# Mutating a nanobody against a molybdenum-binding protein

Target, the HTH domain of a Desulfovibrionaceae molybdenum-binding protein: MKQERFKLRLKLWIDADGENAFGPGSAALLKGVEETGSLAGAARALGMSYRAAWGRVRKIEARLGEAVLRKRGGNKAGYELTARGHAMLVAYEALFEEMDTLAQARFQELFASPESAGRVRDE

Starting nanobody (VHH): QVQLVESGGGLVQAGDSLRLSCAASGRIFSIYKFGWFRQAPGKERERVASISWYSGRTDYADSVKGRFTISRDNAKRTLYLQMNTLKPEDTAVYYCAASDFNGDDYWGQGTQVTVSS

Co-folded model of the target and the binder:
């Protein structure tokens, strides 16, 4: 398949008081914890050290002012998302989809380029 | 970083069903959306269906609504497309695709579906 000449890429993150609070890396890390049941598993899947993964979790929680992970209760090992962590993922996913869909459509309109066809999100 | 491999294509008769599979590997946790696209000879690639990773929300092209169903199995890291009531106009190469929160798209190599009258 020949490479498309021009493609629109979107990056989206949310600031709290001028500081990055939640973005693509945060979303991927929290999803990894949910799917693997552990921060170590998520870190491994994302090619991060365990220390770096915890550093990111601490940044997320500091910027949000509340926890996004908690230890599993009872006899279970590992971590799970808090209600706040889940809510952030759902909201961020929805926002990203809506904005990217709009951006792709406007890109096609403003640049009138057939080479931009073939996008997963809106084509 | 993300690799997608389709399977399950083939030659079938109009009215038949077919199930496509897509195995995903690599850094899939950055992915927020999967989709199926298709491209018939001489035509532009078109979206067939998509599914959002976390919410599970689906979206379908009008031409396949009610006939096709997209789904995923996180434990197997596999995306599916169930295609029912196939028509000759569904003949195409079907591509599995994924999008991540960094704005990158990933594509499989495609699997041929041919629907004869």
């Amino acid at each position: 398949m020949k490479q498309e000449r021009f493609k629109l890429r979107l990056k989206l993150w949310i600031d709290a008081d001028g500081e990055n609070a939640f973005g693509p890396g945060s979303a991927a890390l929290l999803k990894g914890v949910e799917e693997t049941g552990s921060l170590a598993g998520a870190a491994r899947a994302l090619g991060m050290s365990y220390r770096a993964a915890w550093g990111r979790v601490r940044k997320i929680e500091a910027r949000l002012g509340e926890a996004v992970l908690r230890k599993r209760g009872g006899n279970k090992a590992g971590y799970e998302l808090t209600a706040r962590g889940h809510a952030m993922l759902v909201a961020y996913e929805a926002l990203f989809e809506e904005m990217d869909t709009l951006a792709q459509a406007r890109f096609q309109e403003l640049f009138a380029s057939p080479e931009s066809a073939g996008r997963v999100r809106d084509e | 970083q993300v690799q997608l491999v389709e399977s399950g294509g083939g030659l079938v008769q109009a009215g038949d069903s077919l199930r496509l599979s897509c195995a995903a590997s690599g850094r899939i946790f950055s992915i927020y959306k999967f989709g199926w696209f298709r491209q018939a000879p001489g035509k532009e690639r078109e979206r067939v269906a998509s599914i959002s990773w976390y919410s599970g929300r689906t979206d379908y092209a009008d031409s396949v609504k009610g006939r096709f169903t997209i789904s995923r199995d996180n434990a197997k890291r596999t995306l599916y497309l169930q295609m029912n009531t196939l028509k000759p106009e569904d003949t195409a190469v079907y591509y599995c695709a994924a999008s991540d929160f960094n704005g990158d798209d990933y594509w499989g190599q495609g699997t041929q579906v041919t629907v004869s009258s």

The site is mostly helical. The starting binder's CDR1 lies against target Lys31, Glu35 and Leu46 and also reaches Phe96. CDR2 meets Glu34, Glu93 and Glu97, while CDR3 spans Pro24, Tyr92 and the loop residue Arg9.

All structures and effects on binding are computed, not measured. Numbering is sequential along each chain, with no antibody scheme. Mutated residues are the binder's, and the partners they contact are the target's.

## 1. Tyr32Arg + Phe101Tyr

Tyr32 in CDR1 rests on target Glu93, Phe96 and Glu97, and Phe101 in CDR3 on Pro24, Ala27, Tyr92, Glu93 and Phe96. The variant behaves as an improved binder in the prediction and becomes the best design so far. Arg32 keeps Phe96 and forms salt bridges with Glu97 and Asp100, while Tyr101 retains most of the ring's contacts. A positive charge plausibly suits this acidic patch, though neither mutation is tested alone.

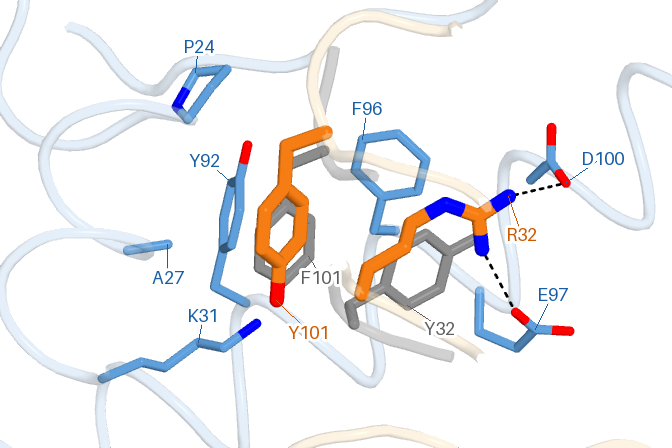
Tyr32Arg + Phe101Tyr near target Tyr92, Phe96, Glu97 and Asp100, with old side chains gray, new ones orange and target residues blue. The close-ups each come from a single predicted structure, whose polar contacts are dashed; a bond that most other predictions lack is treated as absent in the text.

## 2. Trp53Arg

Trp53 in CDR2 lies against target Lys31, with a backbone hydrogen bond to Glu93. For Trp53Arg, the computed verdict is strongly unfavorable. Arginine gains a salt bridge with Glu35 but gives up the Lys31 contact. An aromatic face probably suits that lysine better than a second positive charge does.

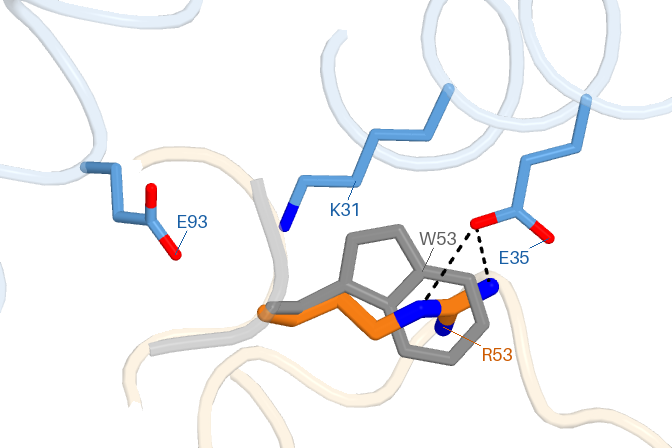
Trp53Arg with target Lys31, Glu35 and Glu93.

## 3. Gly103Phe

Gly103 in CDR3 makes a backbone hydrogen bond to target Arg9. Predicted binding with Gly103Phe worsens sharply. The ring reaches Arg9, Leu10, Phe96 and Asp100, but the hydrogen bond disappears and the binder shifts position. The loop may have little room for bulk here.

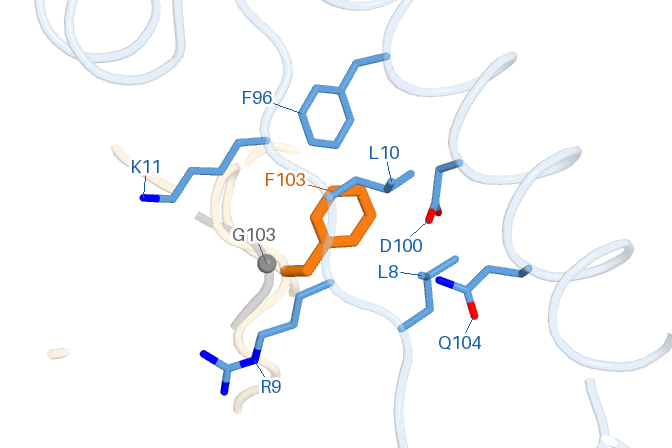
Gly103Phe with target Arg9, Leu10, Phe96 and Asp100.

## 4. Trp53Tyr

Trp53 again starts out against target Lys31, with its backbone bonded to Glu93. With Trp53Tyr, the modelled association seems to improve, and this becomes the best design so far. Tyrosine keeps both contacts, touches Glu35 and hydrogen-bonds to it. It likely benefits from offering both a ring to the lysine and a hydroxyl to the glutamate.

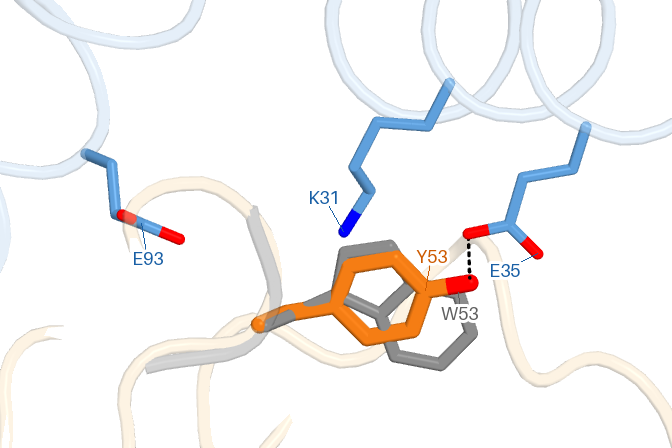
Trp53Tyr with target Lys31, Glu35 and Glu93.

## 5. Ile31Leu + Lys33Arg

Ile31 binds target Lys31 through a backbone hydrogen bond, and Lys33 forms a salt bridge with Glu97. The pair is predicted to be neutral for binding and is not kept. Both contacts survive, as expected for chemically similar replacements, although binder Arg32 loses its own bridge to Glu97.

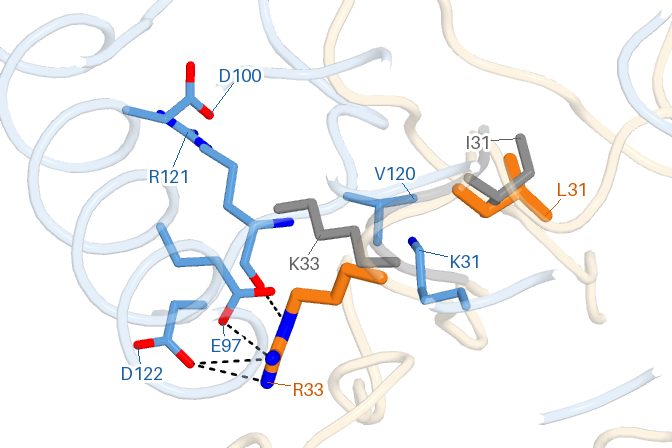
Ile31Leu + Lys33Arg near target Lys31, Glu97 and Asp100.

## 6. Ser30Gly + Ser52Lys

Ser30 in CDR1 only grazes target Ala28, Lys31 and Leu46, while Ser52 in CDR2 sits against Glu93. The computed verdict is neutral, so the best design so far stands. Gly30 remains peripheral. Lys52 touches Glu93 and Glu97 without forming a salt bridge, which may be why the added charge brings no gain.

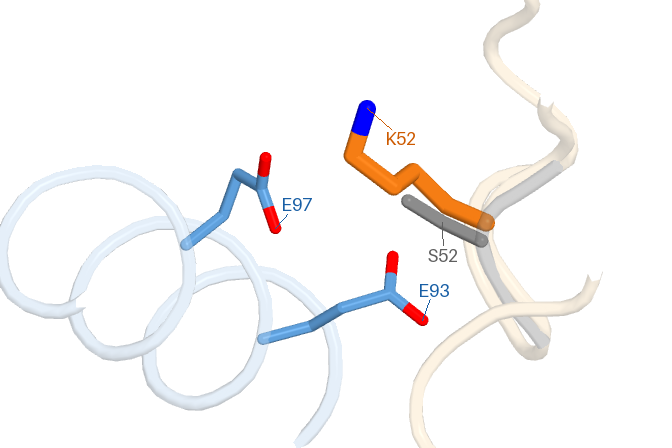
Ser52Lys with target Glu93 and Glu97.

## 7. Arg32Phe + Tyr101Phe

Arg32 bridges to target Glu97 and Asp100. Tyr101 covers Pro24, Ala27, Tyr92 and Phe96 and now hydrogen-bonds to Lys31. The variant behaves as a severely compromised binder in the prediction, with no reliable placement on the target. Neither phenylalanine can make those polar bonds. Since the starting design accommodates Phe101, position 32 is the likelier cause, but the two are not separated.

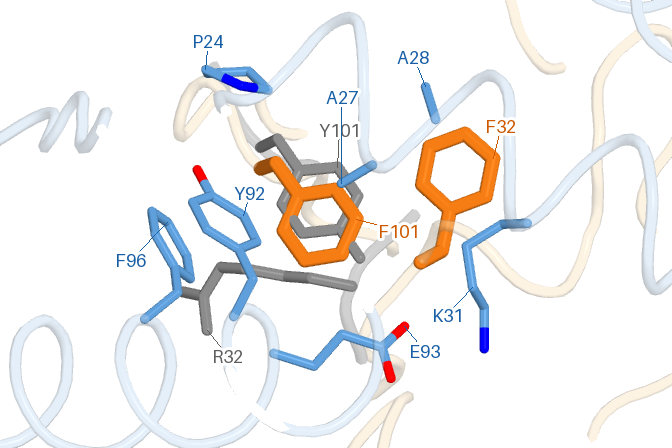
Arg32Phe + Tyr101Phe near target Pro24, Lys31, Tyr92 and Phe96.

## 8. Lys33Arg + Tyr54Met

Lys33 pairs with target Glu97. Tyr54 in CDR2 contacts Lys31, Glu34, His86, Leu89 and Val90, hydrogen-bonding to Glu34 and His86. The predicted verdict on this pair is unfavorable. Arg33 keeps its salt bridge, whereas Met54 loses Glu34, His86 and Val90. Arg33 is tolerated in design 5, so methionine may be the poorer fit in this partly polar spot.

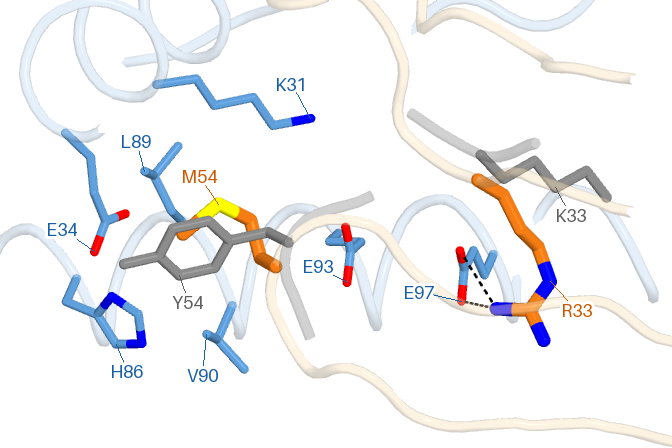
Lys33Arg + Tyr54Met with target Glu34, His86, Leu89 and Glu97.

## 9. Arg27Tyr + Tyr101Arg + Asp105Leu

Arg27 in CDR1 hydrogen-bonds to the backbone of target Leu46, Tyr101 lies between Pro24 and Phe96, and Asp105 in CDR3 pairs with Lys7. Predicted binding worsens greatly, and no dependable complex emerges. Putting a charge on a largely nonpolar patch and removing a salt bridge could each contribute.

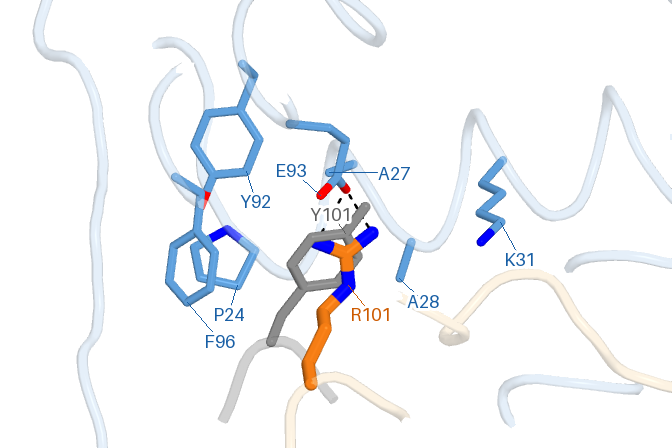
Tyr101Arg near target Pro24, Ala27, Tyr92 and Phe96.

## 10. Tyr54Arg + Asn102Tyr + Gly103Gln

Tyr54 hydrogen-bonds to target Glu34 and His86, while Asn102 and Gly103 now only brush the loop around Arg9. With these mutations, the modelled association seems to deteriorate. Yet Arg54 bridges to Glu34 and Glu93, Tyr102 rests on Pro24, and Gln103 bonds to Lys7 and Asp100. The new contacts do not explain the loss, although binder Lys33 gives up its bridge to Glu97.

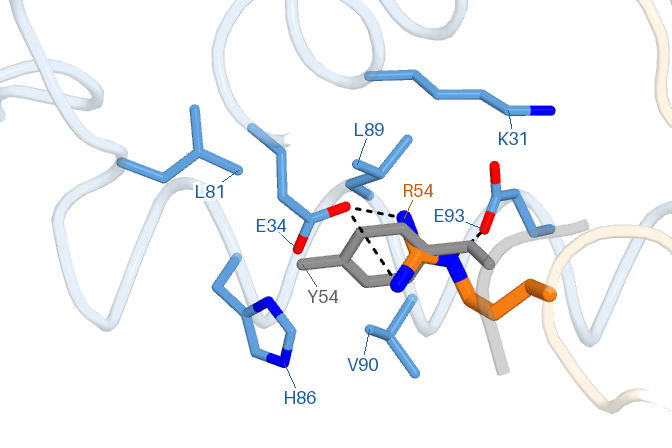
Tyr54Arg with target Glu34, Leu89, Val90 and Glu93.

## 11. Phe29Ser

Phe29 in CDR1 lies across target Ala28, Gly32, Glu35, Thr36 and Ala45, with a backbone bond to Lys31. The mutation is predicted to be a setback for binding. Serine hydrogen-bonds to the backbone of Ala28 and stays near Lys31, but leaves the rest of the patch. In this setting, the new bond apparently does not repay the lost packing.

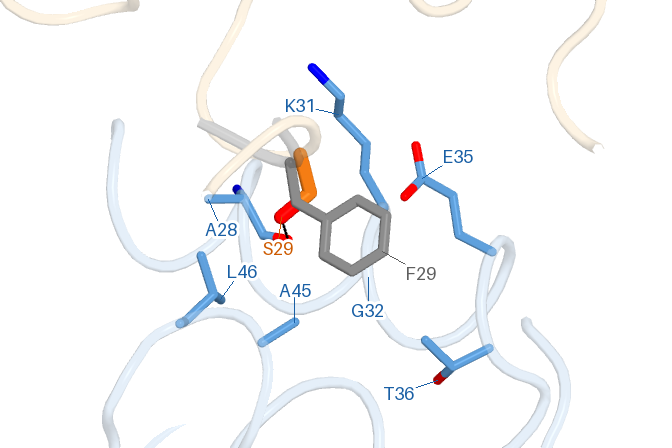
Phe29Ser with target Ala28, Gly32, Glu35 and Ala45.

## 12. Ser52Thr + Tyr53Lys + Ser55Phe

All three CDR2 residues contact target Glu93, and Tyr53 also engages Lys31 and Glu35. The computed verdict is a large loss, with no trustworthy binding arrangement. Lys53 would place a positive charge beside target Lys31, echoing Trp53Arg, and Phe55 might crowd Glu93. Their separate effects are unknown.

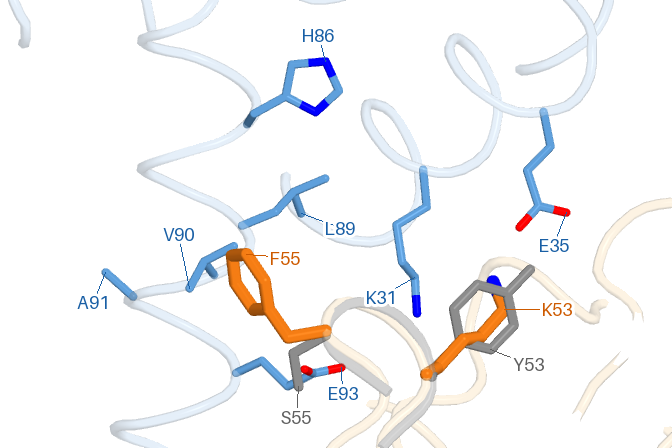
Tyr53Lys + Ser55Phe, laid onto the earlier design's pose, near target Lys31, Glu35 and Glu93.

## 13. Ile31Leu

Ile31 meets target Lys31 through a backbone hydrogen bond. In the prediction, the variant behaves as an equivalent of the best design so far, and it is not kept. Leucine preserves the bond, which probably depends little on the shape of this side chain.

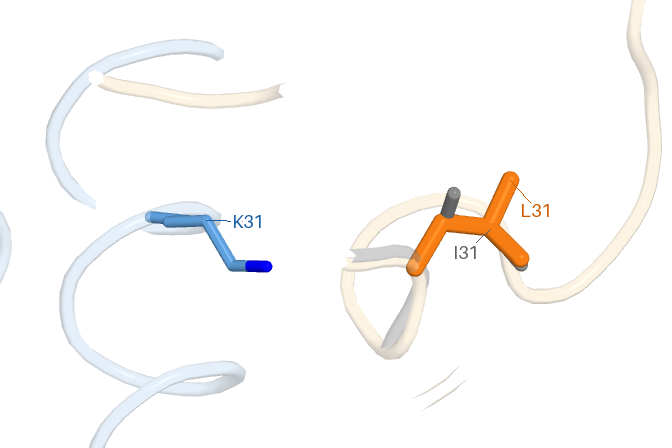
Ile31Leu with target Lys31.

## 14. Tyr54Ser + Asp105Glu

Tyr54 spans target Glu34, His86, Leu89 and Val90, and Asp105 pairs with Lys7. The predicted verdict is neutral, and neither mutation is retained. Ser54 keeps only Leu89 and the backbone bond to Glu93, while Glu105 finds no stable partner. Binder Ser55 newly reaches Val90, but the contacts do not really explain this tolerance. The ring at position 54 appears dispensable, despite designs 8 and 10.

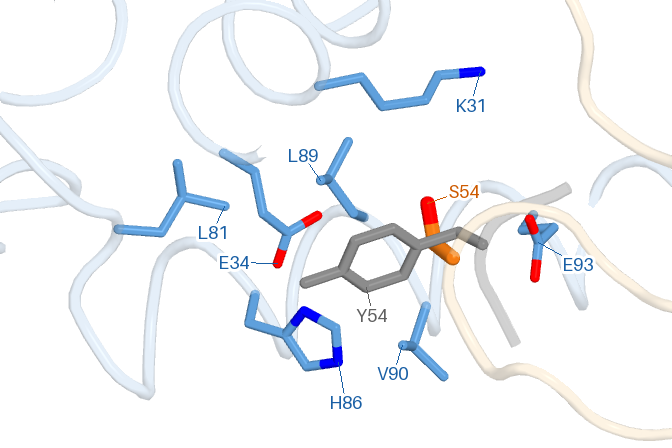
Tyr54Ser with target Glu34, His86, Leu89 and Glu93.

## 15. Ser30Ile + Tyr53Asn

Ser30 lies at the edge of the interface, and Tyr53 rests on target Lys31 and Glu35. Predicted binding worsens markedly. Ile30 only skims Leu46, Asn53 retains just the backbone bond to Glu93, and binder Phe29 loses Glu35 and Thr36. The result fits a need for a ring at position 53, though Ile30 may share the cost.

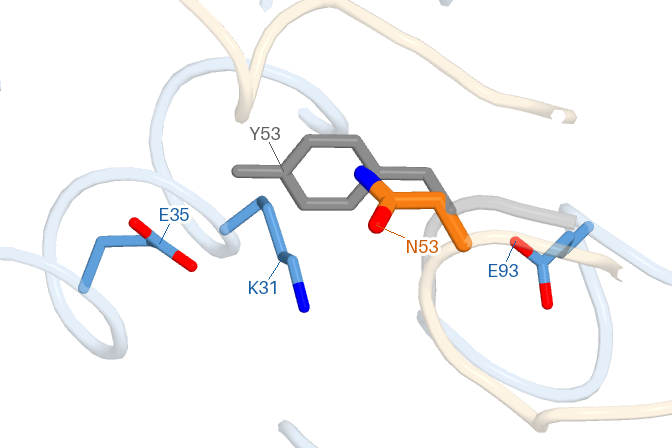
Tyr53Asn with target Lys31, Glu35 and Glu93.

## 16. Tyr101Ile + Asn102Leu

Tyr101 contacts target Pro24, Ala27, Lys31, Tyr92 and Phe96, while Asn102 is only loosely near Leu10 and Lys11. The modelled association seems to deteriorate severely, leaving no credible docked structure. Isoleucine may be too short to replace a flat ring here, but Leu102 cannot be ruled out.

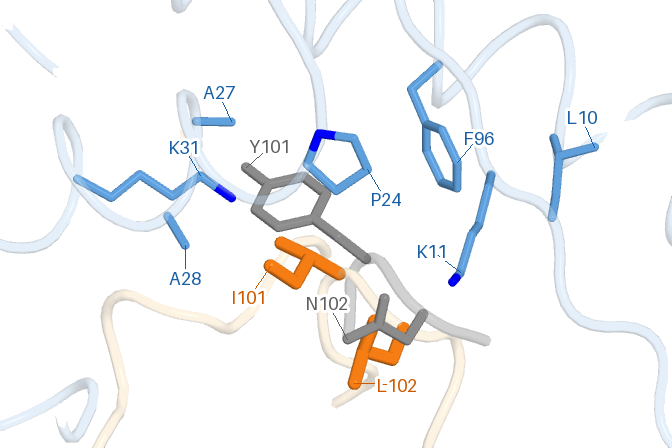
Tyr101Ile + Asn102Leu near target Leu10, Lys11, Pro24 and Phe96.

## 17. Phe29Ser + Ser55Gly

Phe29 covers the patch around target Gly32 and Ala45, and Ser55 hydrogen-bonds to Glu93. The pair is predicted to be a winner for binding and becomes the best design so far. Ser29 again bonds to the backbone of Ala28. Gly55 has little contact with Glu93, which instead gains a hydrogen bond from binder Ser52 and packing from binder Tyr54. Since Phe29Ser alone is unfavorable, Ser55Gly makes the difference in this background, perhaps by letting CDR2 settle differently.

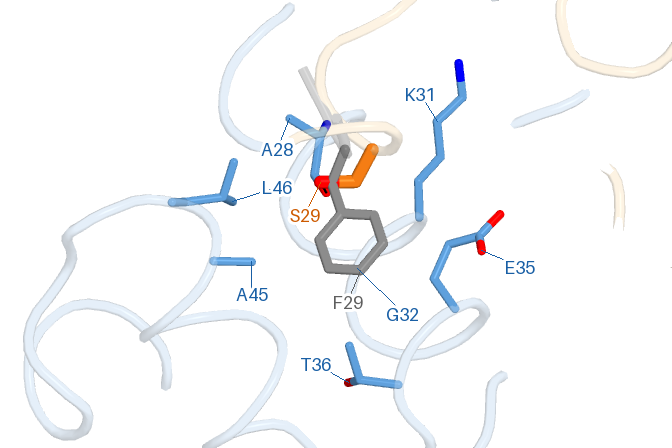
Phe29Ser with target Ala28, Lys31, Gly32 and Glu35.

## 18. Arg27Phe + Ser30Thr + Arg57Ile

Arg27 touches target Leu46 and bonds to the backbone of Ala45, Ser30 grazes Ala28 and Leu46, and Arg57 in CDR2 bonds to target Thr101. The computed verdict is a gain, and all three are kept. Phe27 covers Gly32, Glu35, Ala45 and Leu46, the patch that Phe29 held at the start. Thr30 stays peripheral, and Ile57 rests on Ala94 and Glu97. Binder Ile28 and Ser29 gain backbone bonds to Glu35, while Tyr53 loses its bond there. Refilling the patch is a plausible benefit, but no single mutation can be credited.

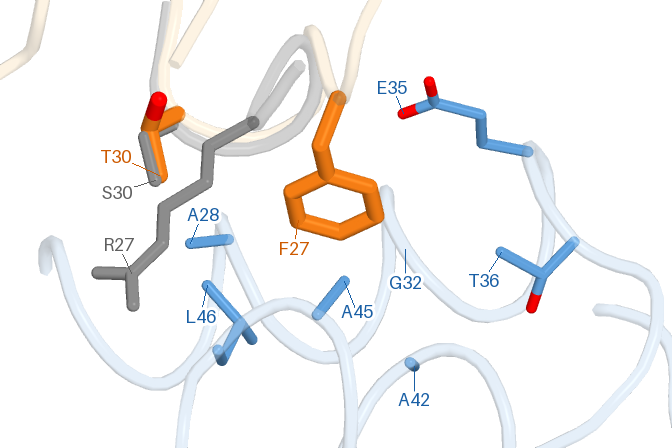
Arg27Phe + Ser30Thr with target Gly32, Glu35, Ala45 and Leu46.

## What the target wants from a binder

Design 18 is the best overall, with a confidently modelled interface and much better predicted binding than the start. It carries Arg27Phe + Phe29Ser + Ser30Thr + Tyr32Arg + Trp53Tyr + Ser55Gly + Arg57Ile + Phe101Tyr.

Its sequence: QVQLVESGGGLVQAGDSLRLSCAASGFISTIRKFGWFRQAPGKERERVASISYYGGITDYADSVKGRFTISRDNAKRTLYLQMNTLKPEDTAVYYCAASDYNGDDYWGQGTQVTVSS

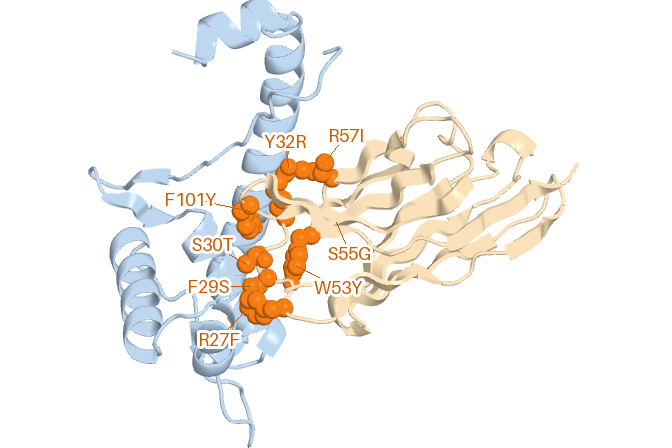
The whole final complex, with the target pale blue, the binder pale orange and side chains that differ from the start as orange spheres.

The predictions favor aromatic rings at three places: binder position 27 over target Gly32, Ala45 and Leu46, position 53 against Lys31, and position 101 among Pro24, Tyr92 and Phe96. Tyrosine at 53 has the most direct support, while the others rest on combined mutations. They also favor binder Arg32 facing Glu97 and Asp100, and glycine at 55 when position 29 is serine. Backbone hydrogen bonds to target Lys31, Glu35 and Glu93 complete the core, with binder Asp104 and Asp105 pairing with Arg9 and Lys7 alongside it.

Binder position 31 accepts leucine, and position 54 can be tyrosine or, in the pair tested, serine. The predictions argue against a positive or short side chain at 53, loss of the ring at 101, phenylalanine at 32 and bulk at 103. An added salt bridge or a wider contact surface does not by itself ensure better predicted binding.